# Reading a minibinder's interface with Protein yippee-like

A proline flanked by two glycines sat at the heart of the binding site on Protein yippee-like, in a loop with arginines and lysines nearby. A three-helix minibinder of 70 residues was varied against this surface. All structures and outcomes here were computed, with binding judged from modelled complexes rather than measured.

Target sequence: MRSNIKIKKDKYKSSRGSHSRILNISCRKCESFVLTYQKDGPGNLRRLYLDRIFSPKNLTDLGKKSIKEISLLKCKKCDETLGNAYIYEKENRKAFRLYQDSIIKKIRKLKEK

Starting binder sequence: DEALFDAIEDFLEKVYASPFKGVADQFFDDYWAEVEAAGNPTDEQKNRIFMRLFRKFMRDLRRAIREANQ

Modelled complex:
């Protein structure tokens, strides 16, 4: 299966370095897939911006909702709470604040296309 | 501490916007390579990798600035 995910190129990427990574995020507790995400720059993934989620659709659709309509990020399989929604004031972006050690991240290699 | 890592990331953004972005690029590459090699590291392990490489980055940055000043 070929990946069709493309790195988003915008002011947030430009300010955070030349290298973004596409990450497959899984629940640490049960290891089931949670979402695919673009991380700009290095560091531990503590703040998960909703506008950087590529899949699944139900999570990408949350990016259009107000923060008051967005509750907890949960694993669909085991119902473990992974983080809570908030506004990151410095960039005025909706994000999930991830609980410590709630997720496993793996770098997904990008394919040409 | 979340505030510390946020401050470091803010600083890295400034370095990336400067003539010294190549030093920041090396730090970014080193970080991701070590995290990938560690498999499923805990947040604590990732933070230790980050801080060690950040300290190396600061040494490299200082050297690059000194060399640019001749």
């Amino acid at each position: 299966m070929r990946s069709n995910i493309k790195i988003k190129k915008d002011k947030y990427k430009s300010s955070r370095g030349s290298h973004s990574r596409i990450l497959n995020i899984s629940c640490r507790k049960c290891e089931s897939f949670v979402l695919t995400y673009q991380k700009d720059g290095p560091g531990n993934l503590r703040r998960l911006y909703l506008d950087r989620i590529f899949s699944p659709k139900n999570l990408t659709d949350l990016g259009k909702k107000s923060i008051k309509e967005i509750s907890l990020l949960k694993c669909k399989k085991c119902d473990e709470t992974l983080g809570n929604a908030y506004i990151y004031e410095k960039e005025n972006r909706k994000a999930f604040r991830l609980y410590q050690d709630s997720i496993i991240k793996k770098i997904r290699k990008l394919k040409e296309k | 501490d979340e505030a510390l890592f946020d401050a470091i990331e803010d600083f890295l953004e400034k370095v990336y916007a400067s003539p010294f972005k190549g030093v920041a690029d090396q730090f970014f590459d080193d970080y991701w390579a070590e995290v990938e090699a560690a498999g499923n590291p805990t947040d604590e392990q990732k933070n230790r990798i980050f801080m060690r490489l950040f300290r190396k980055f600061m040494r490299d940055l200082r050297r690059a600035i000194r060399e640019a000043n001749q």

Each trial made one or two swaps in the working design, the best variant up to that point, and was compared with it. Residues belong to the binder unless marked as the target's.

## Around the target's proline loop

The first trial, isoleucine in place of Asn40 and threonine in place of Asp43, was predicted to be deleterious. Asn40, in a loop, had hydrogen-bonded to target Arg28 and Lys106, and Asp43, on helix 3, to target Asn44 and Asp101. The branched replacements may have disturbed this polar network, but the variant could not be placed reliably.

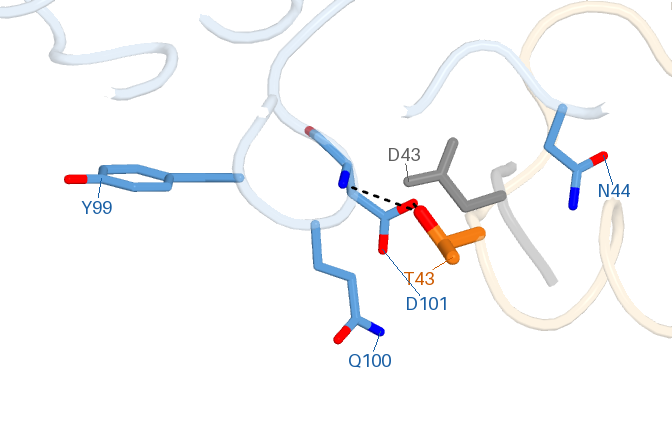
Threonine (orange) in place of Asp43 (gray), with target Asn44, Tyr99, Gln100 and Asp101 in blue. Here and below, any dashes link polar atoms that lie close in one sampled model; the text follows the consensus of the predictions, so the two can differ.

Predicted affinity fell with methionine in place of Phe27 and glycine in place of Trp32. Both helix 2 rings had rested on target Pro42, and Trp32 had also reached target Arg21, Leu23, Lys39, Gly41 and Ile107. The new binding mode was uncertain, though glycine could hardly cover that surface and tends to loosen helices.

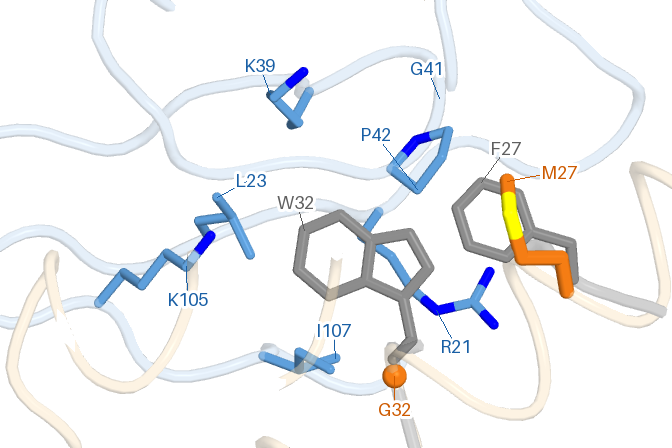
Glycine in place of Trp32 and methionine in place of Phe27, overlaid on the earlier pose near target Arg21, Pro42 and Ile107.

Valine in place of Phe27, with glycine in place of Tyr31, was expected to reduce affinity. Tyr31 had lain against target Pro42 and Gly43 while hydrogen-bonding to the backbone of target Gly43 and Asn44. No dependable complex emerged, but removing both rings plausibly left the loop poorly held.

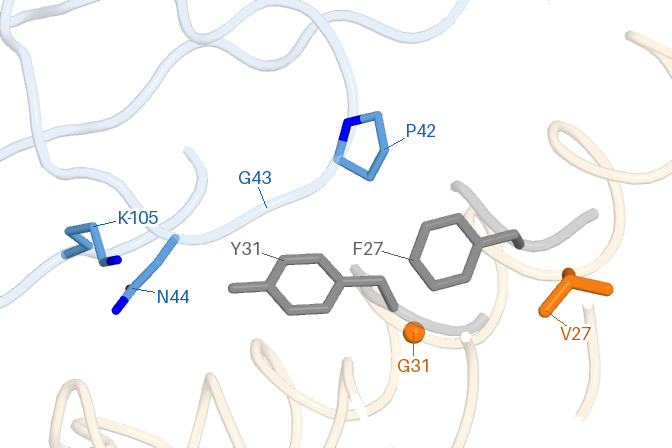
Glycine in place of Tyr31 and valine in place of Phe27, beside target Pro42, Gly43 and Asn44.

## The flanks of the site

On helix 1, arginine in place of Glu13 and phenylalanine in place of Tyr16 sent computed binding down. Glu13 had formed a salt bridge with target Arg16, and Tyr16 a hydrogen bond to the backbone of target Ser18. Reversing the charge and removing the hydroxyl could have cost both, although the new contacts were unresolved.

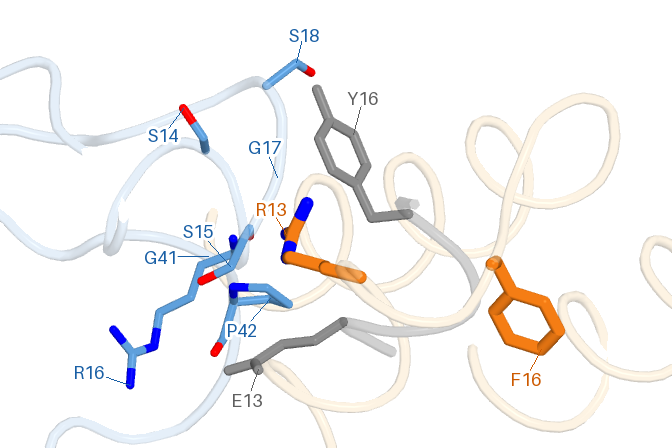
Arginine in place of Glu13 and phenylalanine in place of Tyr16, overlaid on the earlier pose near target Arg16, Gly17 and Ser18.

Tyrosine in place of Glu36 and histidine in place of Asp43 were together predicted to be deleterious. Glu36, on helix 2, had leaned on target Ile107. The rings may have fitted poorly there or within Asp43's hydrogen-bond network, but the model was too uncertain to say.

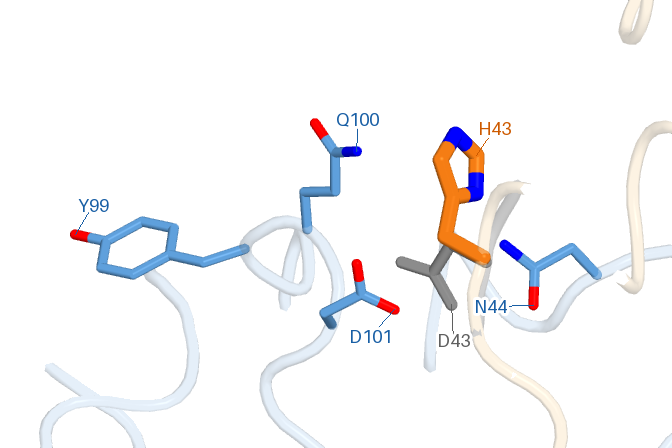
Histidine in place of Asp43, overlaid on the earlier pose near target Asn44, Gln100 and Asp101.

With glutamate in place of Asp25 and serine in place of Asp43, predicted affinity dropped. Asp25, on helix 2, had only grazed target Ser18, and its replacement kept the charge. Suspicion therefore fell on position 43, without a trustworthy structure or a single swap to confirm it.

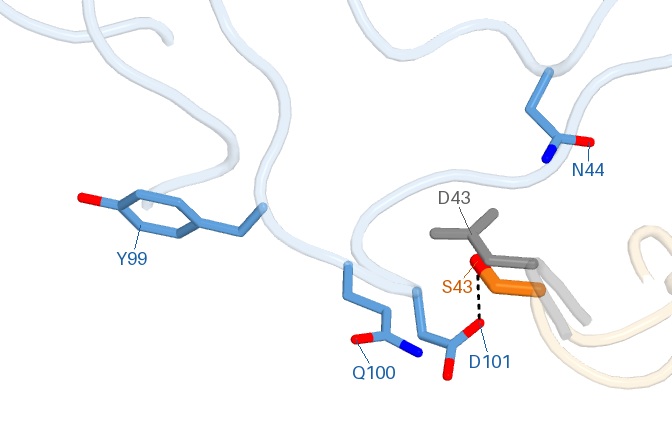
Serine in place of Asp43, beside target Asn44, Gln100 and Asp101.

Computed binding went down with proline in place of Asp25 and isoleucine in place of Phe50. Phe50, on helix 3, had covered target Pro42 and Gly43. The variant's placement was unclear; proline may have distorted helix 2, or isoleucine may have met the target loop less well.

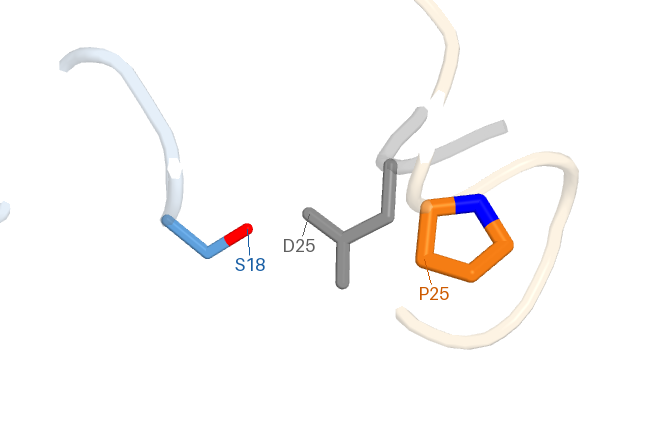
Proline in place of Asp25, overlaid on the earlier pose near target Ser18.

Glutamine in place of Phe5 was predicted to be neutral. Either side chain lay against target Arg46, suggesting that this helix 1 position did not need a ring. Tyr31 rearranged its contacts with the target loop, and the swap was not kept.

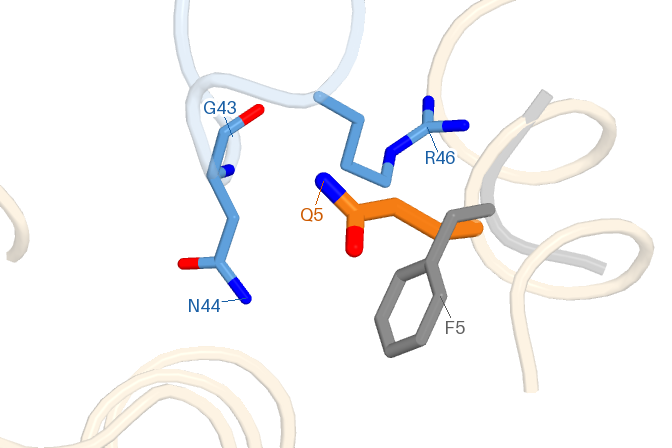
Glutamine in place of Phe5, with target Gly43, Asn44 and Arg46.

Leucine in place of Glu36, paired with alanine in place of Asn47, was expected to reduce affinity. Glu36 had touched target Ile107, while Asn47 on helix 3 had scarcely reached target Asn44. These modest contacts did not explain the result, and the new ones could not be established. The starting sequence remained the working design.

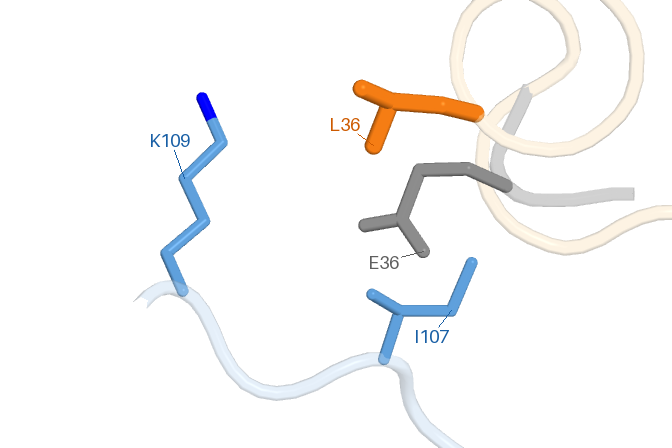
Leucine in place of Glu36, beside target Ile107 and Lys109.

## Facing the target's Arg16 and Arg46

Predicted affinity rose sharply with tryptophan in place of Tyr16 and alanine in place of Phe28. Tyr16 had contacted target Gly17 and the Ser18 backbone, whereas the broader tryptophan spanned target Arg16, Gly17 and Pro42. Ala28, on helix 2, still touched target Pro42, and may have made room for the larger ring, though neither swap was tested alone. Glu13 lost its salt bridge to target Arg16. Both swaps entered the working design.

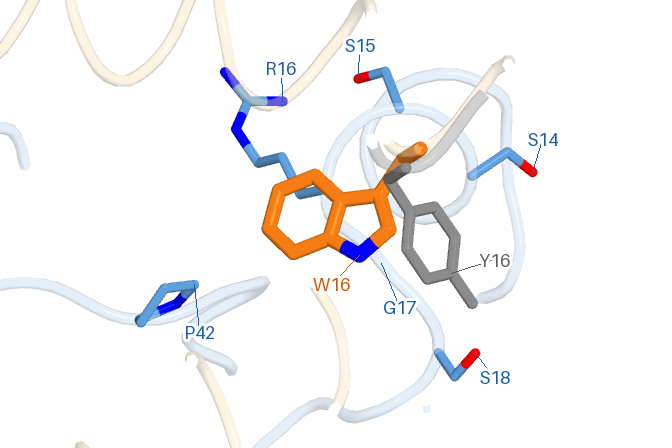
Tryptophan in place of Tyr16, with target Arg16, Gly17, Ser18 and Pro42.

Aspartate in place of Asn47 left computed binding about level. A glancing contact with target Asn44 gave way to a salt bridge with target Arg46. Such pairs can gain little once the cost of shedding water is paid, which may have applied here. Asn47 stayed.

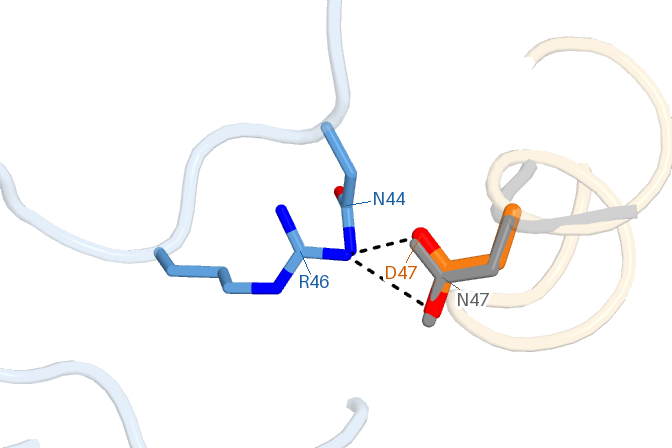
Aspartate in place of Asn47, beside target Asn44 and Arg46.

Leucine in place of Glu13 and tyrosine in place of Asp25 were predicted to be neutral as a pair. Leu13 lay along target Ser15 and Arg16, giving up the salt bridge that Glu13 had by then formed with target Lys90, and Tyr25 settled against target Ser18. Meanwhile Glu2 lost salt bridges and Trp16 left target Pro42, so gains and losses may have cancelled. Neither swap was retained.

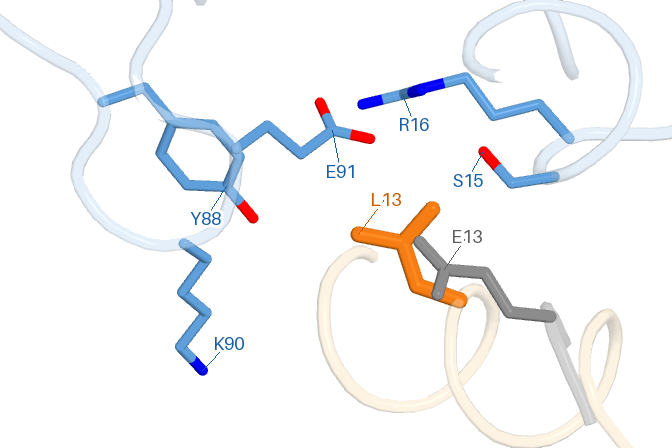
Leucine in place of Glu13, with target Ser15, Arg16, Lys90 and Glu91.

Methionine in place of Glu2 and proline in place of Asp43 were expected to reduce affinity severely. Glu2, early in helix 1, had paired with target Arg46, Arg47 and Arg97, while Asp43 had hydrogen-bonded to target Asn44 and Asp101. No credible arrangement was found, perhaps because two separate polar anchors went at once.

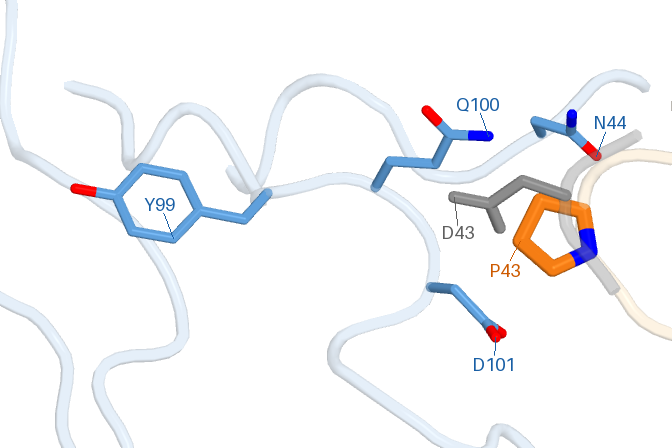
Proline in place of Asp43, beside target Asn44, Gln100 and Asp101.

Methionine in place of Glu13 and glutamate in place of Phe50 were predicted to be beneficial, and both were carried forward. Met13 gave up the salt bridge to target Lys90 and lay along target Ser15 and Arg16, while Glu9 gained a bridge to that arginine. Glu50 exchanged the ring's packing for a hydrogen bond to the backbone of target Asn44 and a salt bridge with target Arg46. An acid plausibly suited this basic patch, but the credit could not be divided.

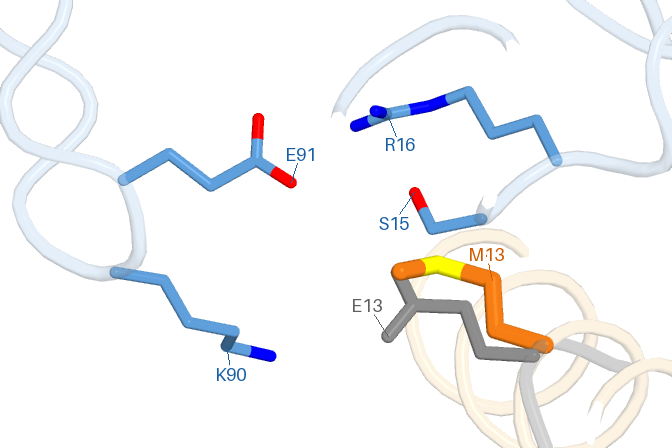
Methionine in place of Glu13, with target Ser15, Arg16, Lys90 and Glu91.

## Helix 3 and the loop before it

Predicted affinity hardly moved with glycine in place of Lys46 and glutamine in place of Glu50. Gly46 lost the lysine's hydrogen bond to target Asn44, but also removed a positive charge near target Lys105. Gln50 kept the backbone hydrogen bond without the salt bridge, and Tyr31 and Asn47 gained bonds to target Asn44, possibly compensating. The working design was unchanged.

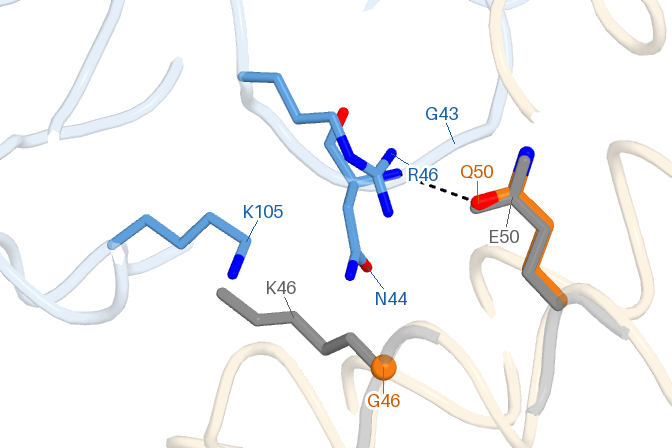
Glutamine in place of Glu50 and glycine in place of Lys46, with target Gly43, Asn44, Arg46 and Lys105.

Computed binding went up with leucine in place of Pro41, and the swap was kept. Both residues merely brushed target Arg28, so direct contact did not explain the gain. A more flexible loop may have let helix 3 settle, consistent with Glu50 newly touching target Gly43.

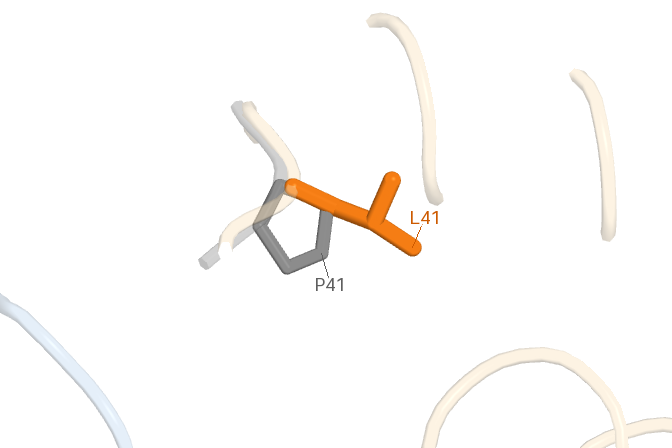
Leucine in place of Pro41, with no target residue close enough to be drawn.

## The whole interface

The best design of the series carried Met13, Trp16, Ala28, Leu41 and Glu50. Its predicted binding was far better than that of the starting sequence, and its interface was modelled with confidence.

Final binder sequence: DEALFDAIEDFLMKVWASPFKGVADQFADDYWAEVEAAGNLTDEQKNRIEMRLFRKFMRDLRRAIREANQ

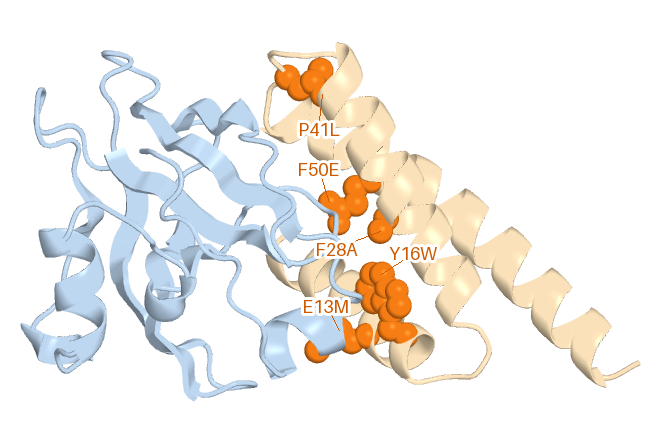
The final complex, with the target pale blue, the binder pale orange and the side chains that differ from the start as orange spheres.

The predictions favored aromatic side chains around target Pro42: Trp16, Phe27, Tyr31 and Trp32, accompanied by a small residue at position 28. Around that core they favored acids facing the target's basic residues, with Glu2, Asp6, Glu9 and Asp10 along helix 1 and Glu36 on helix 2. On helix 3, Asp43 and a polar side chain at position 50 supplied hydrogen bonds to target Asn44. Methionine at position 13 was favored together with Glu50, and leucine was preferred to proline at position 41. Position 5 tolerated glutamine, and an extra salt bridge from position 47 brought no clear gain.

The predictions disfavored variants with glycine at position 31 or 32, arginine at position 13, proline at position 25 or 43, or the loss of Glu2, Glu36 or Asp43. Each of these came with a second swap, so they are cautions rather than isolated effects. The most consistent was to keep Asp43, since predicted affinity fell in every trial that replaced it.